# Antibody Fv variants against a bacterial DUF4440 domain-containing protein

## The target surface

The binder covers a surface of a bacterial DUF4440 domain-containing protein made up of two strands, the turn between them and a neighbouring helix. The site mixes polar and charged groups with aliphatic and aromatic side chains.

Target sequence: MSILAKYNAAMEAKDEAAMNEILHDDYKFTMHASGNVLGKADVIKWAMSGDIKRDKIRVLFENDEIGVEHAFVTFNDGNTEAVMAVFKYQDGKMISLETGATKIPK

The binder is an antibody Fv, formed by the variable domains of a heavy chain (HC) and a light chain (LC).

Starting design: VH: EVQLVQSGAEVKKPGESLKISCKGSGYTFTKYVIGWVRQMPGKGLEWMGDINTDDSLTNYSEKFKVQVTISADKSISTAYLQWSSLKASDTAMYYCARTGANSSNYYDYWGQGTLVTVSS VL: DIVMTQTPLSLSVTPGQPASISCRSSQSLRLSYGFTFLHWYLQKPGQSPQLLIYEVSKRFEGVPDRFSGSGSGTDFTLKISRVEAEDVGVYYCMQNYQLPHTFGQGTKVEIK

The two are predicted to dock like this:
């Protein structure tokens, strides 16, 4: 299974052990709205929380260096975003995520 | 021991340039964001901007975006705040601060501050 | 910009008595990730700010348990159960929910 396929399965299952294996120890998620950069531990805590639901996941591109996917993400507060996600890989693990997001009006 | 050590106090005239520094030690510099905060005499705290020290990506408060440049040199674990032309209204205390370990949501350690005085 | 409004702006407290500081944001600070990006700092006289409470209610290492934070959404409170002489200074709430990051005006706490 590809890295994105493993990631998507682990996110859906809330599989902490799988997430720990998929994410590089130096993993960084850049949140452009706040300027915050979340590390591996924060992202796993959030993934386990049940705060998000992802729908209509489309893998747009993937090779050994980079993965690109689009999904609709709904949060516990009911807000939905169309999210373009770019993952970079190192040593067969995800080392970074950067997203562009469009808010979907309720 | 995590430390942020800032360069010393500066006395300048309007129109002069200035670059102040914030050196991090006791931690891996490139794993943290460095932010800059202004405190005008007798006033509260104002966020000026920050820099991701790994890739030099910066964010600025719109108020400060054309007034200052934020940069970093990761080879010496140092962040900078720079003016090309100081004004008297730039007289203030300037703090650097870093984000928390495994959570980039808050500033956990702060520098001692650099007092900048701009007067004719 | 998110406006952070603190009340009161000044507080004079008899030693050993409680103190309570309110912080209200102009919009909700709850991100879609379940984090609340509201933090409290203390700036003692002549010193740099120091972190007290992060993510609403979590005490930073070394902060005495007489400090507590609470709140959600737009309304947040810092409490000091028994004020001591070393607690004198200016208390700031701060949001990093969105850019630009913003502080409250500060609440000056003094011993009377």
């Amino acid at each position: 299974m590809s890295i994105l396929a493993k990631y998507n399965a682990a996110m859906e299952a809330k599989d902490e052990a799988a997430m720990n294996e998929i994410l590089h120890d130096d993993y960084k998620f850049t949140m452009h709205a706040s300027g915050n950069v979340l590390g591996k531990a924060d992202v796993i805590k959030w993934a386990m929380s049940g705060d998000i639901k992802r729908d209509k996941i489309r893998v747009l591109f993937e090779n050994d260096e980079i993965g690109v996917e689009h999904a609709f993400v709904t949060f516990n507060d009911g807000n939905t975003e169309a999210v373009m996600a770019v993952f970079k890989y190192q040593d067969g693990k995800m080392i970074s995520l950067e997203t562009g997001a469009t808010k979907i009006p309720k | 021991e995590v430390q942020l050590v800032q360069s010393g106090a500066e006395v300048k005239k309007p129109g002069e340039s200035l670059k102040i520094s914030c050196k991090g030690s006791g931690y891996t510099f490139t794993k943290y964001v460095i932010g800059w905060v202004r405190q005008m005499p007798g006033k509260g705290l104002e966020w000026m901007g920050d820099i991701n020290t790994d890739d030099s990506l910066t964010n600025y408060s719109e108020k400060f975006k054309v007034q200052v440049t934020i940069s970093a040199d990761k080879s010496i674990s140092t962040a900078y705040l720079q003016w090309s032309s100081l004004k008297a209204s730039d007289t203030a205390m300037y703090y650097c601060a870093r984000t928390g370990a495994n959570s980039s949501n808050y500033y956990d350690y702060w520098g001692q501050g650099t007092l900048v005085t701009v007067s004719s | 910009d998110i406006v952070m409004t603190q009340t009161p702006l000044s507080l004079s407290v008899t030693p050993g008595q409680p103190a309570s500081i309110s912080c209200r944001s102009s919009q909700s600070l709850r991100l879609s990730y379940g984090f609340t990006f509201l933090h409290w700092y203390l700036q003692k006289p002549g010193q740099s700010p120091q972190l007290l409470i992060y993510e609403v209610s979590k005490r930073f290492e070394g902060v005495p348990d007489r400090f507590s934070g609470s709140g959600s959404g737009t309304d947040f409170t810092l409490k000091i159960s028994r004020v001591e002489a070393e607690d004198v200074g200016v208390y700031y709430c701060m949001q990093n929910y969105q850019l630009p990051h913003t502080f409250g005006q500060g609440t000056k706490v003094e011993i009377k």

Numbering runs sequentially along each chain and follows no antibody scheme. On the target, the strands and turn span roughly Lys28 to Leu38, and the helix carries Asp42, Lys45 and Trp46, with Asp51 in the loop beyond. All structures and binding effects are computed predictions, and none is measured. Each trial tests a substitution in the working design, the best variant up to that point.

## The LC loops CDR-L1 and CDR-L3

Trial 1 makes LC Y33N in CDR-L1. The starting design cannot be placed reliably on the target, so the contacts of this tyrosine, like those of all its other residues, are unknown. The substitution is predicted to reduce affinity. The variant's placement is also uncertain, so a role for the lost ring is only an inference.

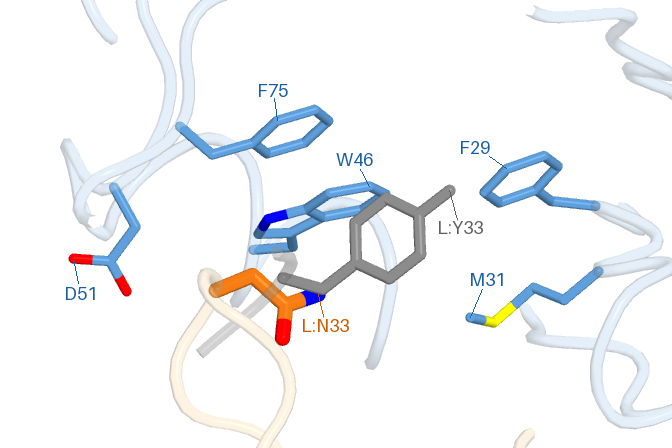
LC Y33N, with the old side chain in gray, the new one in orange, and target residues including Met31, Trp46 and Asp51 in blue. Only one of the repeated predictions is pictured each time, with dashes for its possible hydrogen bonds; only those that persist from model to model count as bonds in the text.

Trial 2, LC L99H, exchanges an aliphatic side chain in CDR-L3 for a polar ring. The predicted effect on affinity is detrimental. No dependable binding mode emerges to explain the loss.

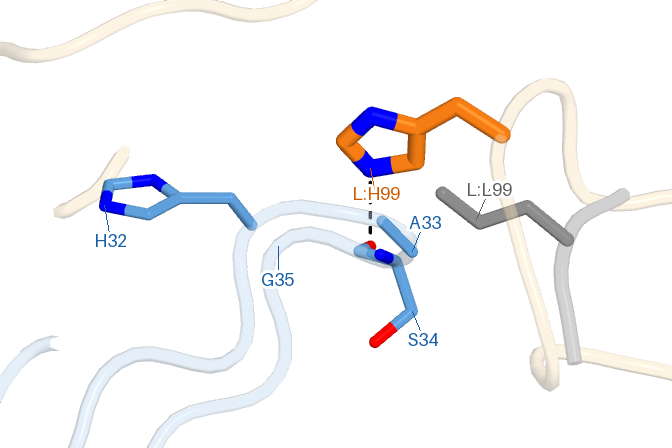
LC L99H with target His32, Ala33, Ser34 and Gly35.

Trial 3, LC Y33F, removes the tyrosine hydroxyl and keeps the ring. With Y33F, the binder likely ranks alongside the working design in predicted affinity. LC Phe33 is modelled against target Phe29, Met31, Trp46 and Phe75, a hydrophobic group suited to an aromatic side chain. Set beside Y33N, this suggests that the ring matters more than the hydroxyl. The tyrosine stays in place.

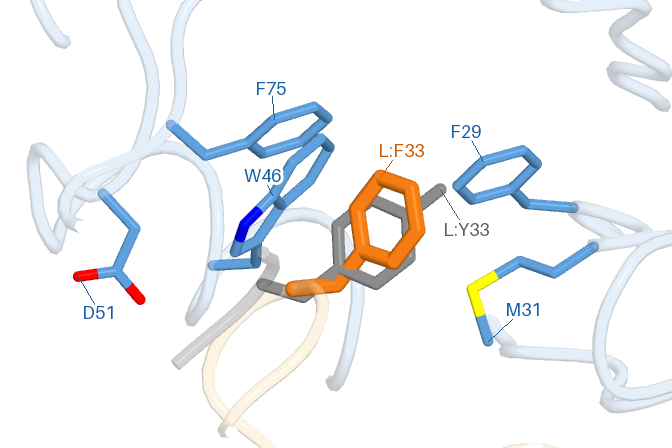
LC Y33F with target Phe29, Met31, Trp46 and Phe75.

Trial 4, LC S32H, enlarges the preceding CDR-L1 residue. Introducing S32H is expected to leave binding about the same, and the serine is retained. The histidine appears tolerated, although no partners can be assigned to it.

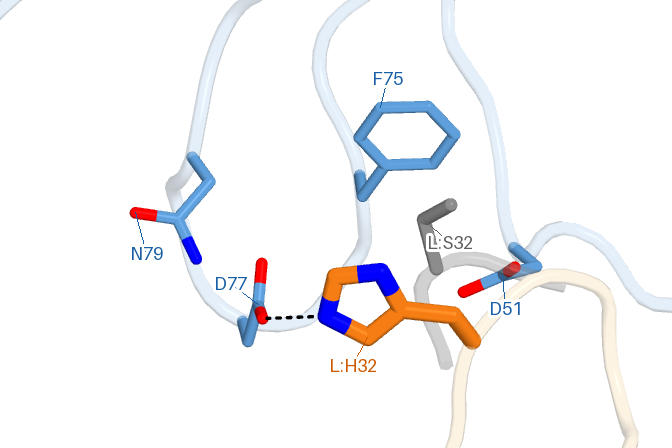
LC S32H with target Asp51, Phe75, Asp77 and Asn79.

Trial 5, LC L31V, shortens a hydrophobic side chain in the same loop. The substitution is predicted to be neutral with respect to affinity and is not adopted. LC Val31 only grazes target Asp51 and Asp77, whose carboxylates probably offer little to a nonpolar group.

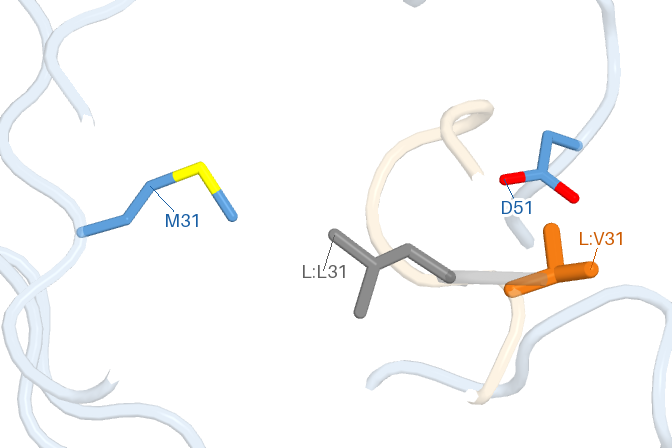
LC L31V with target Met31 and Asp51.

Trial 6, LC F35W, replaces a phenyl ring in CDR-L1 with the larger indole. The computed effect on affinity is detrimental. Added bulk may be unwelcome here, but the complex is too uncertain to show why.

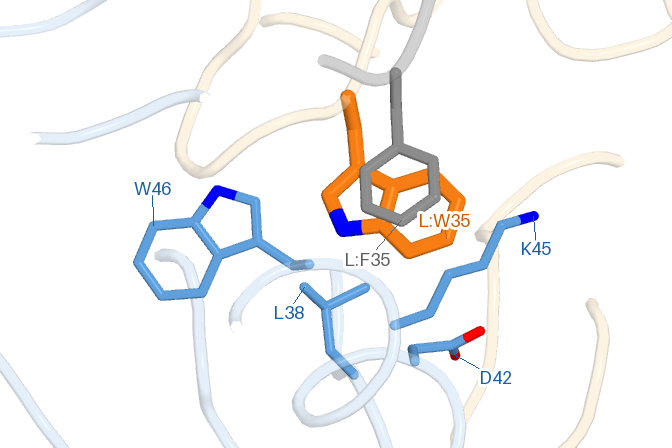
LC F35W with target Leu38, Asp42, Lys45 and Trp46.

Trial 7, LC S32N, puts an amide in place of the serine hydroxyl. With S32N, the binder is predicted to rank below the working design. Its orientation on the target is unresolved, and no contacts explain why asparagine fares worse than histidine.

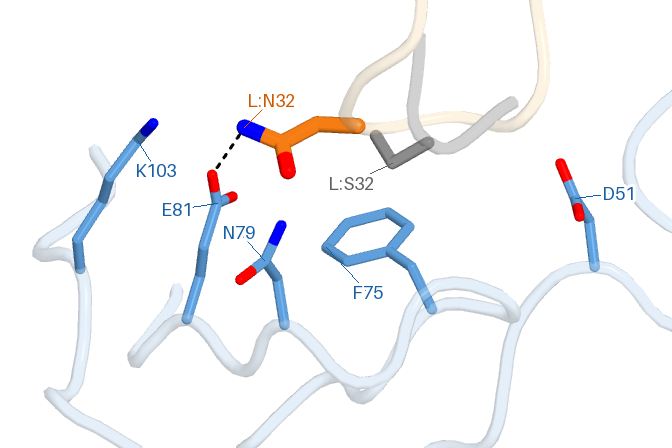
LC S32N with target Asp51, Phe75, Asn79 and Glu81.

Trial 8, LC F37L, turns an aromatic CDR-L1 residue into an aliphatic one. Introducing F37L is expected to lower binding. Contacts again cannot be assigned, but the result hints that hydrophobicity alone is not enough at this position.

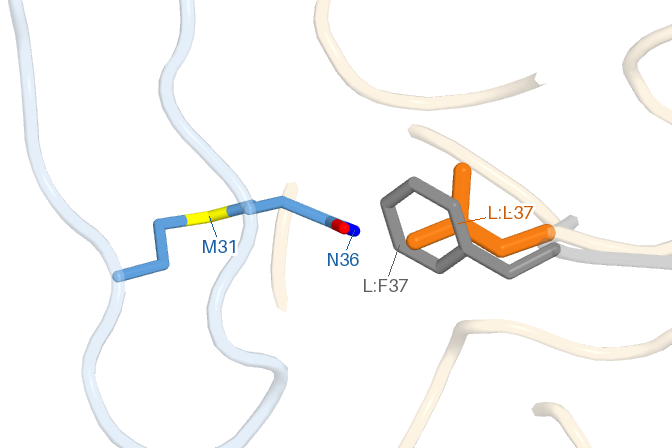
LC F37L with target Met31 and Asn36.

Trial 9, LC L99V, places a shorter, beta-branched residue in CDR-L3. The substitution reduces predicted affinity and yields no trustworthy geometry. Since histidine also ranks lower, the position may depend on both the shape and the nonpolar character of leucine.

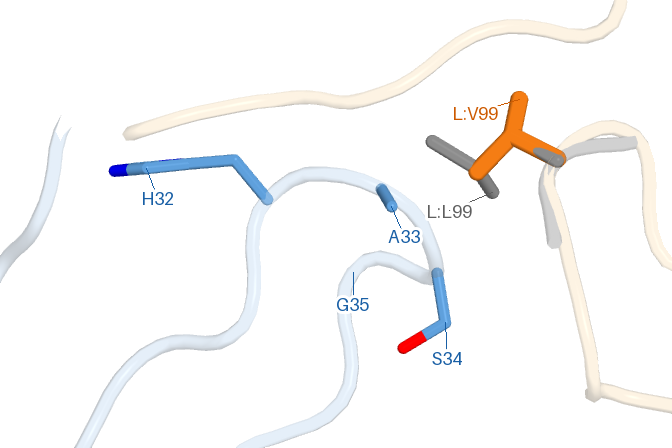
LC L99V with target His32, Ala33, Ser34 and Gly35.

Trial 10, LC F35K, replaces a CDR-L1 phenylalanine of the starting design with a flexible, positively charged residue. The predicted effect on affinity is beneficial, and this variant becomes the working design. LC Lys35 lies against target Asp42 and forms a salt bridge with it. Charge pairing with the helix is the likely reason, since neither phenylalanine nor tryptophan can supply it.

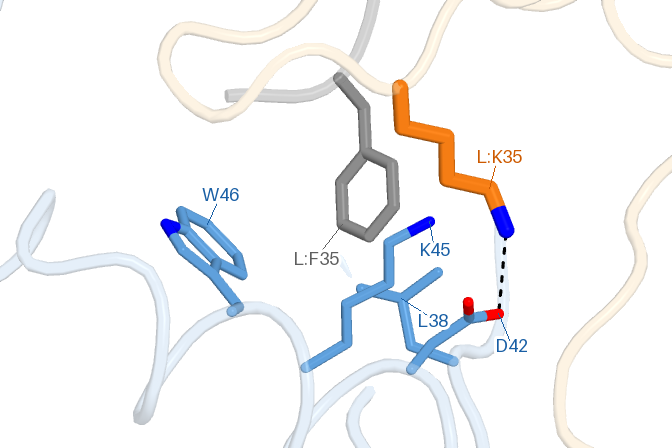
LC F35K with target Leu38, Asp42, Lys45 and Trp46.

Trial 11 repeats LC Y33N with LC Lys35 present. In this background the tyrosine rests against target Trp46 and Asp51. With Y33N, the binder likely ranks below the working design in computed affinity. The variant no longer has a well-defined position on the target. A small amide probably cannot replace a ring against target Trp46, which agrees with the earlier tolerance of phenylalanine.

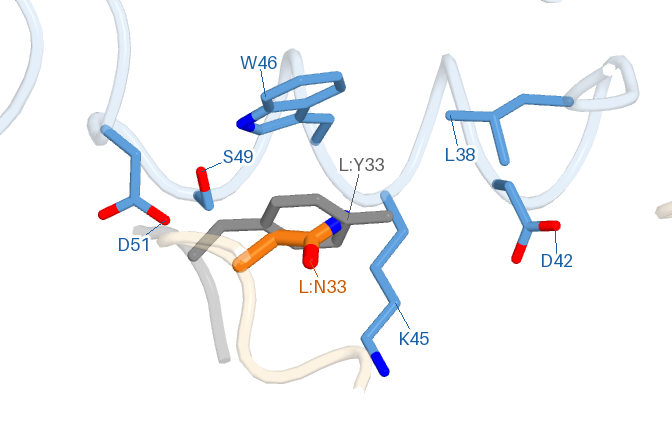
LC Y33N with target Asp42, Lys45, Trp46 and Asp51.

## CDR-L3, CDR-H3 and the target strand

Trial 12 makes LC N96S in CDR-L3, where the asparagine hydrogen-bonds to target Asn36 through both its backbone and its side chain. Introducing N96S is predicted to lower binding. LC Ser96 keeps only the backbone bond, presumably because its side chain is too short. Elsewhere, HC Asn105 gains hydrogen bonds to target Asn36 and the backbone of target Gly35, and LC Lys35 meets target Leu38, while HC Asp54 loses its salt bridge to target Lys28. The losses appear to outweigh the gains, and the asparagine is kept.

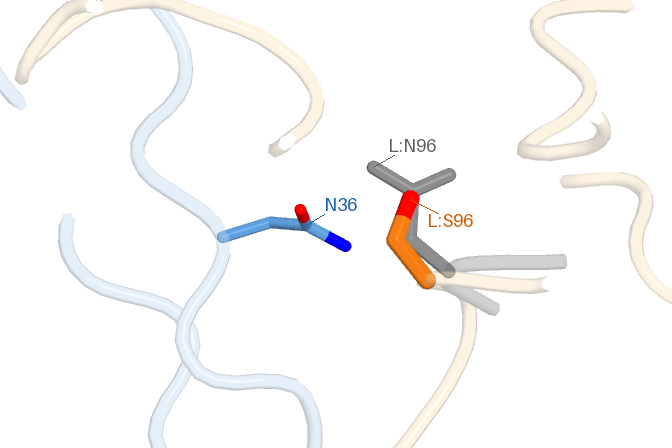
LC N96S with target Asn36.

Trial 13 makes HC T99K in CDR-H3, where the threonine has no persistent contact with the target. The substitution is predicted to enhance affinity greatly, and it joins LC F35K in the working design. HC Lys99 hydrogen-bonds to the backbone of target Gly35 and to target Asn36. Further along the loop, HC Ala101 settles against target Val37, while HC Ser103 gains a backbone-to-backbone hydrogen bond with that valine and a hydrogen bond to the backbone of target Gly39. The long lysine probably reaches acceptors that threonine cannot, helping to seat CDR-H3 along the strand.

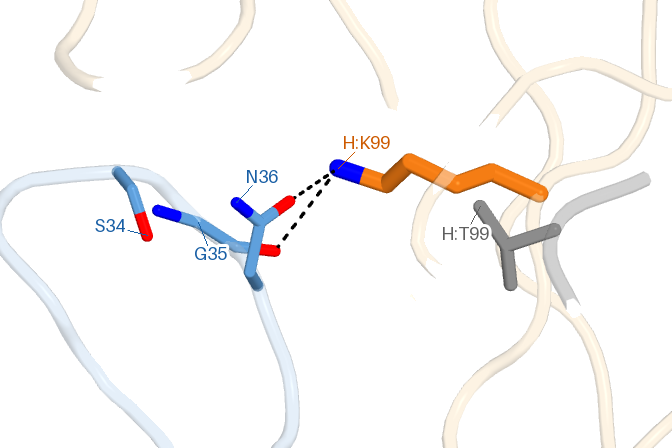
HC T99K with target Ser34, Gly35 and Asn36.

## CDR-L1 between the helix and the strand

Trial 14 makes LC S32G. The serine hydrogen-bonds to target Trp46 and Asp51 and also sits against the aspartate. The expected effect on affinity is beneficial, and the substitution is carried forward. LC Gly32 makes only marginal contact with those residues, but LC Leu31 now packs against target Trp46. LC Lys35 loses its close packing with target Asp42, although their salt bridge remains. The backbone freedom of glycine may let the loop bring the leucine onto the indole. Size alone is an unlikely explanation, because in the starting design histidine is tolerated here and the smaller asparagine is not.

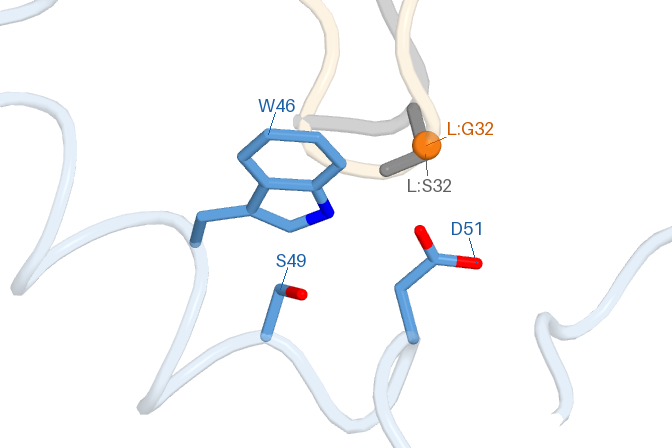
LC S32G with target Trp46, Ser49 and Asp51.

Trial 15 tests LC F37L in the updated working design, where the phenylalanine lies against target Asn36. With F37L, the binder is predicted to rank far below the working design. LC Leu37 scarcely reaches target Asn36, and LC Lys35 loses its contact with target Leu38. New hydrogen bonds, from HC Asn102 to the backbone of target Gly39 and from the backbone of LC Tyr33 to target Asp51, do not compensate. A flat ring probably covers the asparagine amide better than a branched side chain does, consistent with the loss in trial 8.

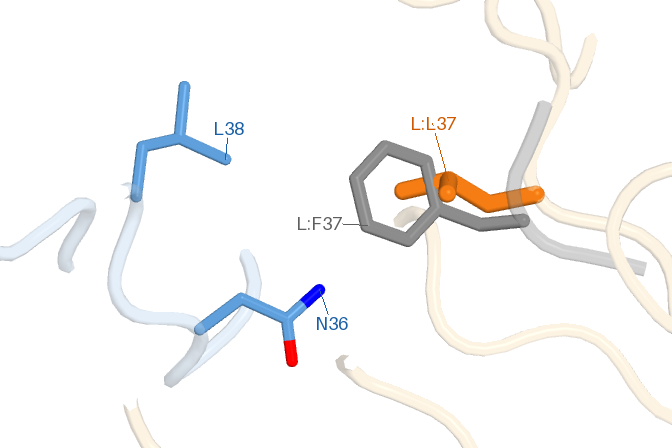
LC F37L with target Asn36 and Leu38.

## The whole interface

The best design of the series carries HC T99K, LC S32G and LC F35K. It ranks far above the starting design in predicted binding, and its interface is modelled with confidence.

Final design: VH: EVQLVQSGAEVKKPGESLKISCKGSGYTFTKYVIGWVRQMPGKGLEWMGDINTDDSLTNYSEKFKVQVTISADKSISTAYLQWSSLKASDTAMYYCARKGANSSNYYDYWGQGTLVTVSS VL: DIVMTQTPLSLSVTPGQPASISCRSSQSLRLGYGKTFLHWYLQKPGQSPQLLIYEVSKRFEGVPDRFSGSGSGTDFTLKISRVEAEDVGVYYCMQNYQLPHTFGQGTKVEIK

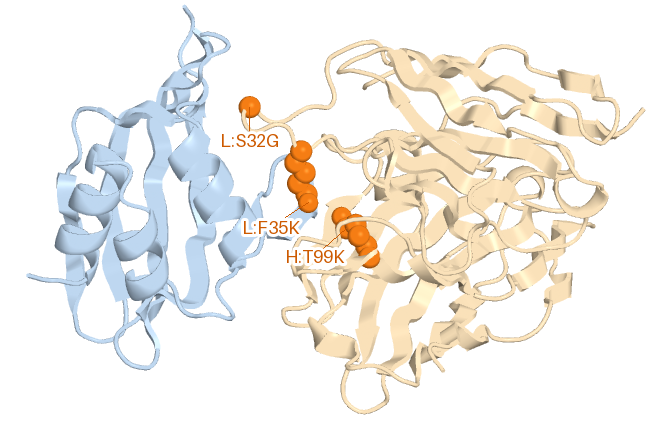
The final complex, with the target in pale blue, the binder in pale orange and the side chains changed by HC T99K, LC S32G and LC F35K as orange spheres.

Along the target's strands and turn, the predictions favor a binder that surrounds Asn36 and hydrogen-bonds to the nearby backbone. This calls for a long donor at HC Lys99, an amide at LC Asn96 and an aromatic ring at LC Phe37. HC Ala101, Ser103 and Asn105 follow the strand, while LC Leu99 and His101 engage target Ala33 and Ser34 in the turn, and HC Asp54 pairs with target Lys28. Of these supporting positions only LC 99 is varied, and leucine is preferred there.

At the helix, the predictions favor a positive charge at LC 35 opposite target Asp42, an aromatic ring at LC 33 against target Trp46, and glycine at LC 32. Beside that glycine, the nonpolar LC Leu31 covers target Met31 and Trp46.

The predictions disfavor asparagine at LC 32 or 33, tryptophan at LC 35, leucine at LC 37, serine at LC 96, and histidine or valine at LC 99. They also caution against judging a variant by its hydrogen bonds alone, since new bonds can accompany lower predicted affinity, and giving some up can accompany higher predicted affinity.